The starting design is a nanobody directed at ArsD, the arsenical resistance operon transcriptional repressor from an Acidiferrobacteraceae bacterium.

Target sequence: MTGKLQVYDPVQCCATGACGPDADDEPAQFAASLEWLKSSGVSVERFNLGFEPGEFATNDTVKSKLETEGIECLPLLIANNQVIKTGGYMSRKDLAAAFQLDLPQVLKIDTKNQGSGCCG

Starting nanobody: QVQLQESGGGLVQPGGSLTLSCAASGYTDSPIGMGWFRQAPGKENEGVAAIEARYGSTTYADSVKGRFTISRDNAKDTVYLRMNSLKPEDTAIYYCASFVFNLPPPRFGLYWGQGTQVTVSS

Residues are numbered sequentially along each chain, not by an antibody scheme. The nanobody's CDR2 lies across the target's Val11, Gln12, Gly50 and Phe51 and reaches Ile71 and Glu72. CDR3 covers Leu49 and a helical surface that includes Pro53, Ala57, Leu66 and Glu67. Ile32 in CDR1 touches the target's Ile71, while framework Phe37 meets its Phe51 and Pro53.

All structures and binding effects here are computed, not measured. Every substitution is in the nanobody, and each mutant is built on and compared with the current lead, initially the starting design.

## Mutant 1

Problem: What does F101D+F108L, in CDR3, do to binding?

Solution: The mutant is far less likely to bind, by the model, and cannot be placed reliably. Phe101 lay against the target's Leu66 and Gly70, while Phe108 contacted its Leu49, Phe56, Ala57 and Leu66. A charge beside nonpolar Leu66 may be costly, but the two substitutions cannot be separated.

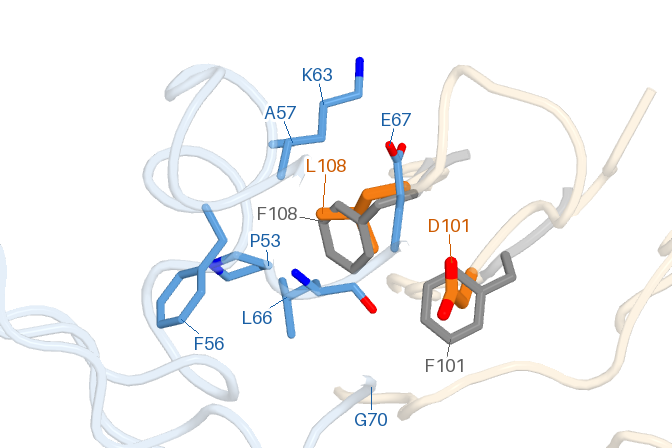
F101D+F108L laid onto the earlier pose near the target's Phe56, Leu66 and Glu67, with old side chains gray, new ones orange and target residues blue. Here and below, any dashes link polar atoms that lie close in one sampled model; the text counts only contacts that most of the models share.

## Mutant 2

Problem: How does E52I in CDR2 fare alongside F108M?

Solution: The modelled interface deteriorates sharply, leaving no dependable pose. The nanobody's Glu52 sat against the target's Val11 and Ile71. Isoleucine might seem suited to such neighbours, but it is shorter and branched, and the simultaneous loss of the Phe108 ring clouds the cause.

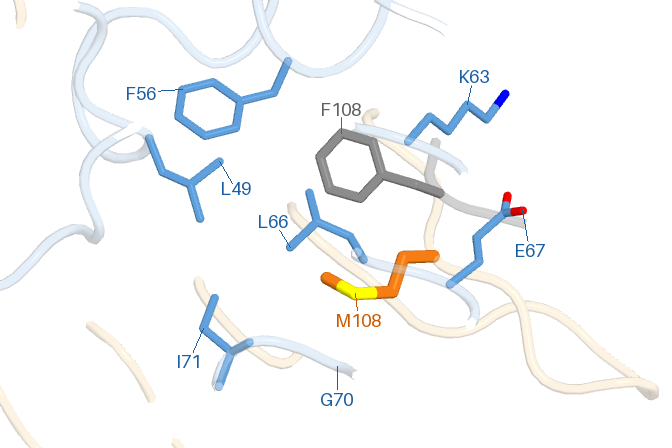
F108M with the target's Leu49, Phe56, Leu66 and Glu67.

## Mutant 3

Problem: What follows from E52V+S57V, both in CDR2?

Solution: This pair is expected to hurt badly, and its placement is uncertain. Ser57 hydrogen-bonded to the target's Gln12, which a valine side chain cannot do. Valine at 52 may also fall short of the target's Val11 and Ile71.

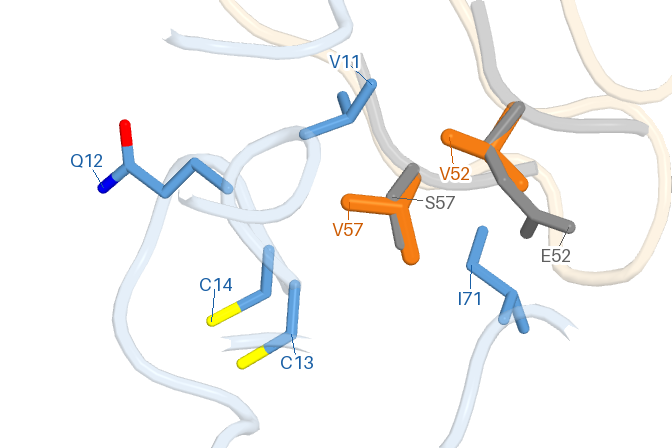
E52V+S57V beside the target's Val11, Gln12 and Ile71.

## Mutant 4

Problem: P106G+R107E alters CDR3's flexibility and charge. Does it help or hurt?

Solution: It comes out ahead in the prediction and becomes the current lead. Arg107 rested against the target's Glu67, which Pro106 only grazed. Now Gly106 brushes the target's Lys63 and Glu67, and Glu107 brushes Lys63. Elsewhere, Ser57 loosens from the target's Gln12 and Phe108 leaves its Phe56. A freer loop or an acid near Lys63 might help, but these faint contacts do not explain the gain.

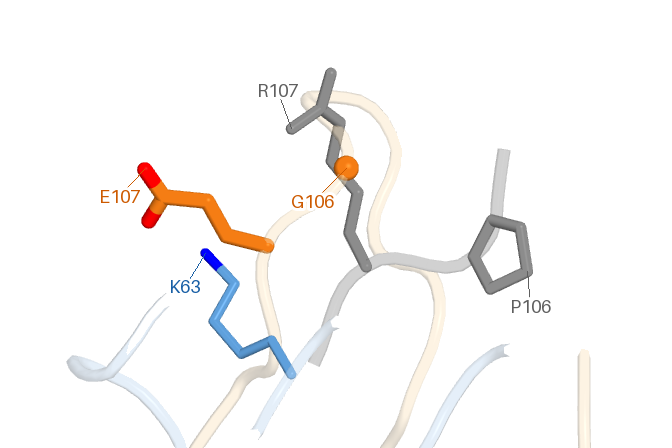
P106G+R107E near the target's Lys63, with the old binder laid onto the new pose.

## Mutant 5

Problem: What is the effect of S57A in CDR2 with L110F in CDR3?

Solution: The pair is expected to reduce affinity. Ala57 settles against the target's Gln12, which serine only skimmed in the current lead, and Phe110 meets the target's Pro53 as leucine did. The contacts leave the decline unexplained.

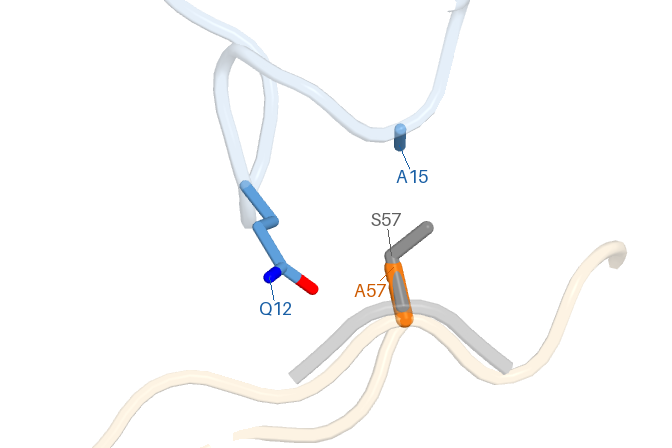
S57A next to the target's Gln12 and Ala15.

## Mutant 6

Problem: How does the model judge E52V+F99T?

Solution: The mutant falls far behind, with no trustworthy pose. Besides replacing Glu52, it removes a CDR3 ring that covered the target's Leu49 and Pro53. Small, polar threonine is probably a poor match for that greasy patch.

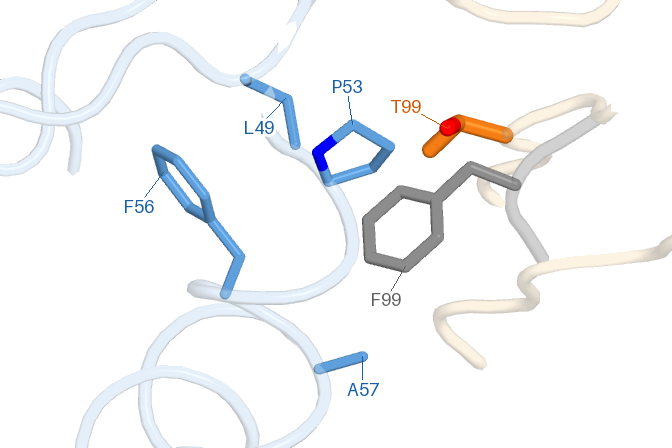
F99T with the target's Leu49, Pro53, Phe56 and Ala57.

## Mutant 7

Problem: What happens when A50Y+T59Y adds two rings to CDR2?

Solution: Predicted binding drops steeply, and the model finds no convincing arrangement. Ala50 sat against the target's Gly50, and Thr59 against its Val11 and Phe51. Alanine facing glycine suggests a close approach with little room for tyrosine, though either ring could be responsible.

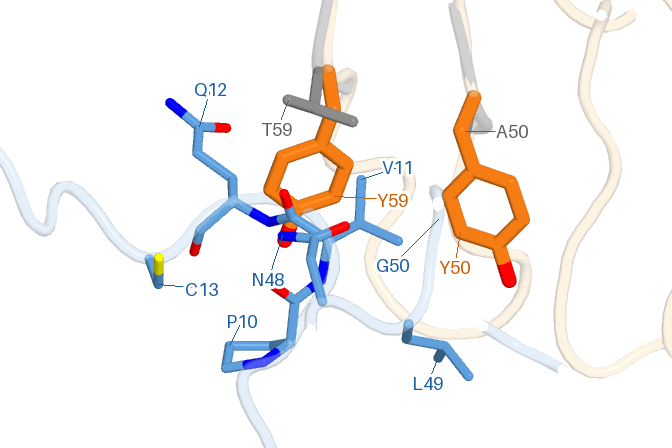
A50Y+T59Y laid onto the earlier pose near the target's Val11, Gln12 and Gly50.

## Mutant 8

Problem: Where does R54L in CDR2, combined with F101M, leave the design?

Solution: It is less likely to bind, by the model. Arg54 formed a salt bridge with the target's Glu72, whereas leucine merely grazes its Ile71. Met101 keeps the contact with the target's Leu66 and adds Glu67. Ser57 regains the target's Gln12, while Phe108 loses its hold on Lys63. The missing salt bridge is a plausible cause, although it is not isolated.

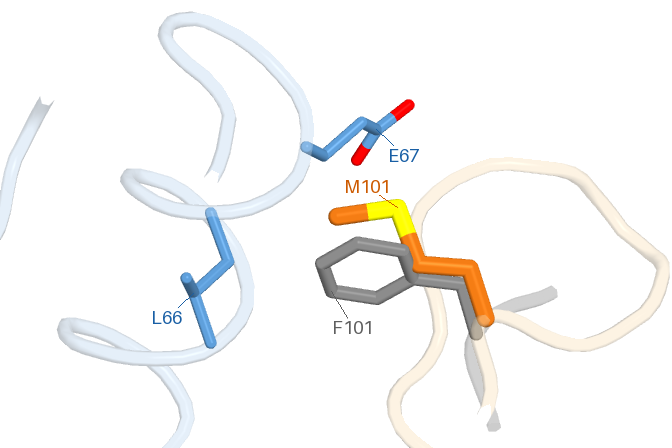
F101M beside the target's Leu66 and Glu67.

## Mutant 9

Problem: F99L+F108V trades two CDR3 rings for aliphatic side chains. What results?

Solution: The modelled interface improves, and this mutant takes over as the current lead. Leu99 contacts the target's Ala57, where Phe99 met Leu49 and Pro53. Phe108 had been touching the target's Ala57 and Lys63, but Val108 finds no steady partner. Ser57 again rests against the target's Gln12. Smaller side chains may let the nanobody seat better. Evidently the Phe108 ring is dispensable in this background, so its loss need not explain mutants 1 and 2.

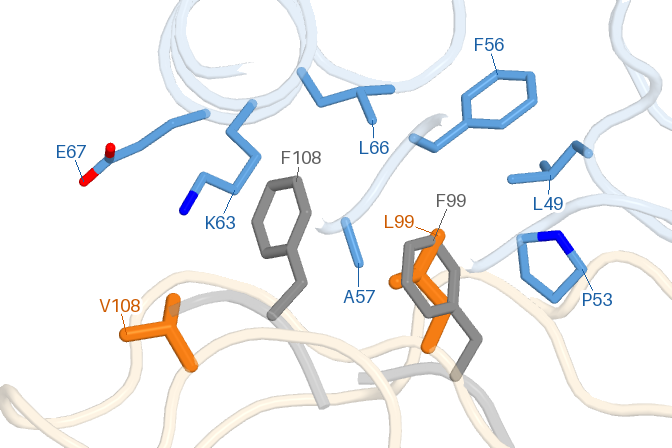
F99L+F108V with the target's Leu49, Pro53, Ala57 and Lys63.

## Mutant 10

Problem: What does E52G+L110I do?

Solution: It is expected to reduce affinity greatly, and the pose becomes unreliable. Glycine leaves no side chain to meet the target's Val11 and Ile71. Isoleucine branches closer to the backbone than Leu110 and may fit the target's Pro53 differently.

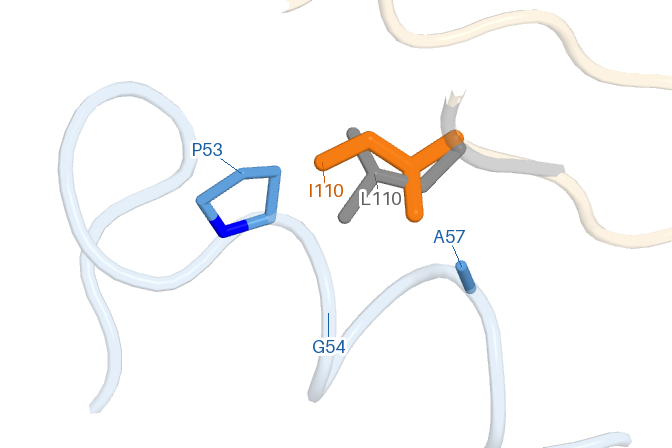
L110I laid onto the earlier pose beside the target's Pro53, Gly54 and Ala57.

## Mutant 11

Problem: How does CDR3 respond to L99Q+G109Y?

Solution: The mutant comes out far behind in the prediction, without a settled pose. Glutamine brings a polar amide where Leu99 met the target's Ala57. Gly109 had no lasting target contact, but tyrosine there could crowd the interface or distort the loop.

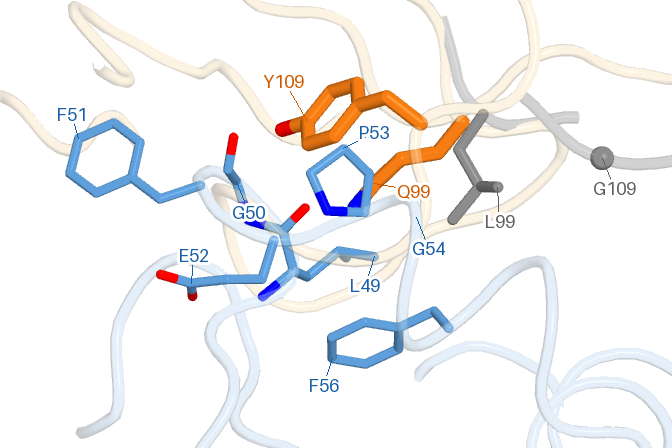
L99Q+G109Y laid onto the earlier pose near the target's Leu49, Pro53 and Phe56.

## Mutant 12

Problem: A50V+F101Y enlarges two side chains a little. What is the outcome?

Solution: Binding is far less likely, by the model, which cannot place this mutant with confidence. Valine adds bulk opposite the target's Gly50, and tyrosine adds a hydroxyl to the ring that met its Leu66 and Glu67. Crowding at position 50 would also fit mutant 7.

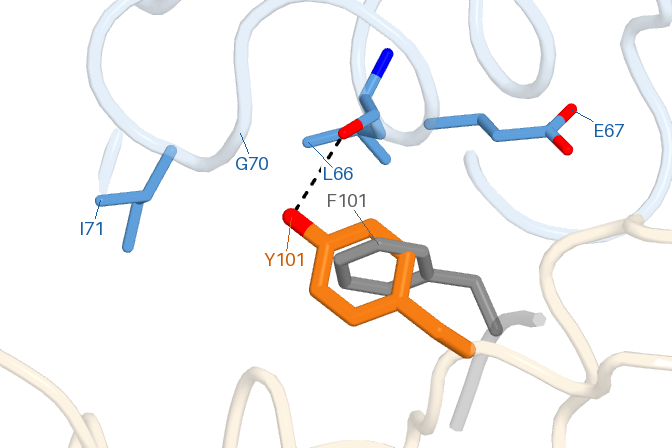
F101Y with the target's Leu66, Glu67, Gly70 and Ile71.

## Mutant 13

Problem: What comes of E52L+L110M?

Solution: The modelled interface deteriorates severely, and no clear pose emerges. Both new side chains are hydrophobic, like the target's Val11 and Ile71 facing position 52 and its Pro53 facing 110, yet that is not enough. Glutamate's shape or charge may matter, though Glu52 is never replaced alone.

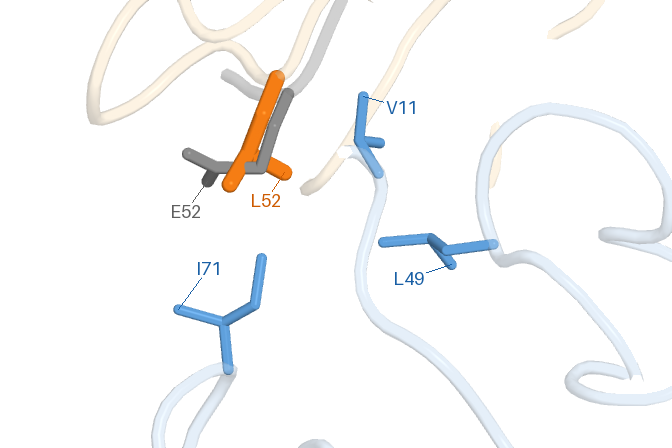
E52L laid onto the earlier pose near the target's Val11, Leu49 and Ile71.

## Mutant 14

Problem: How does G33V in CDR1 perform together with T58K in CDR2?

Solution: The pair is expected to enhance affinity and is carried forward as the current lead. Gly33 had no steady contact, whereas Val33 reaches the target's Leu49. Thr58 only skimmed the target's Val11 and Gln12, while Lys58 makes a backbone hydrogen bond to Gln12. Either may contribute, and a backbone bond does not show that lysine's charge matters.

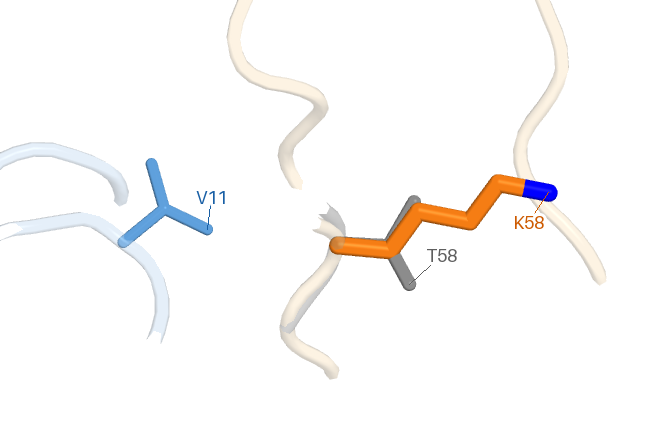
T58K near the target's Val11.

## Mutant 15

Problem: What does F101Y+L103I bring to CDR3?

Solution: Predicted binding is essentially unchanged, so the current lead stays. Tyr101 only brushes the target's Glu67, where phenylalanine lay against both Leu66 and Glu67. Position 103 makes no stable contact before or after. Glu107 gains a salt bridge with the target's Lys63, perhaps offsetting the loss. Tolerance of tyrosine here points to A50V as the likelier trouble in mutant 12, although the backgrounds differ.

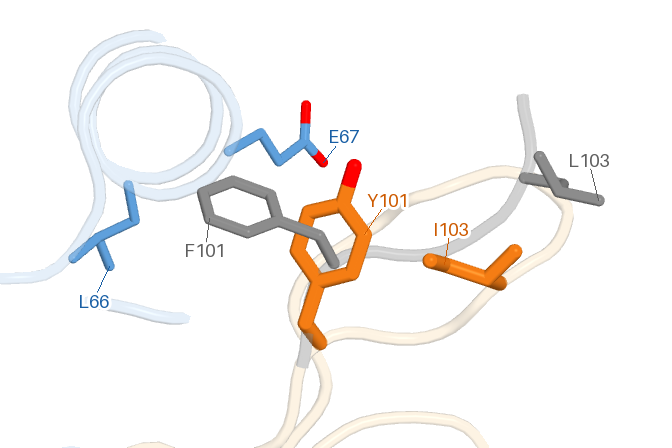
F101Y+L103I with the target's Leu66 and Glu67.

## What the target wants

The best design is mutant 14, carrying G33V+T58K+F99L+P106G+R107E+F108V. It comes out far ahead of the start in the prediction, with a moderately confident interface.

Final nanobody: QVQLQESGGGLVQPGGSLTLSCAASGYTDSPIVMGWFRQAPGKENEGVAAIEARYGSKTYADSVKGRFTISRDNAKDTVYLRMNSLKPEDTAIYYCASLVFNLPPGEVGLYWGQGTQVTVSS

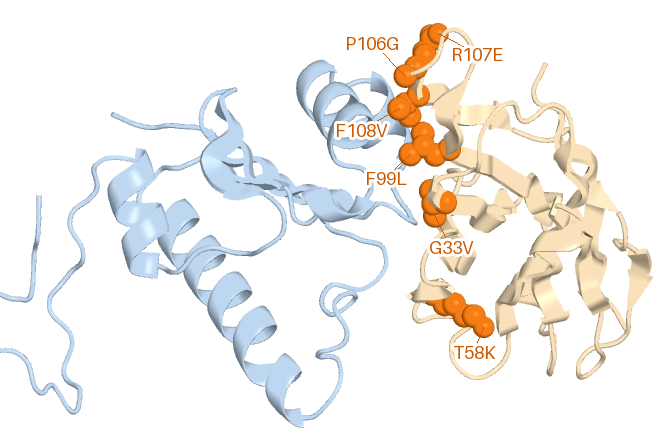
The final complex, with the target pale blue, the nanobody pale orange and side chains that differ from the start as orange spheres.

Because substitutions came in pairs, preferences at single positions are inferences. In CDR2, the predictions favor a small Ala50 opposite the target's Gly50, Glu52 against its Val11 and Ile71, and Arg54 and Tyr55 bonding to its Glu72. Ser57, the backbone at 58 and compact Thr59 hold the target's Val11 and Gln12 loop.

They also favor nonpolar cover from Ile32 and Val33 on the target's Leu49, Phe37 and Leu110 on its Pro53, Leu99 on its Ala57, and Phe101 on its Leu66 and Glu67. Gly106 with Glu107 suits CDR3, as does Val108, which touches the target's Glu67 in the final model.

The predictions argue against bulk at nanobody positions 50, 59 and 109, polar residues at 99, aspartate at 101, and replacing Glu52, Arg54 or Leu110.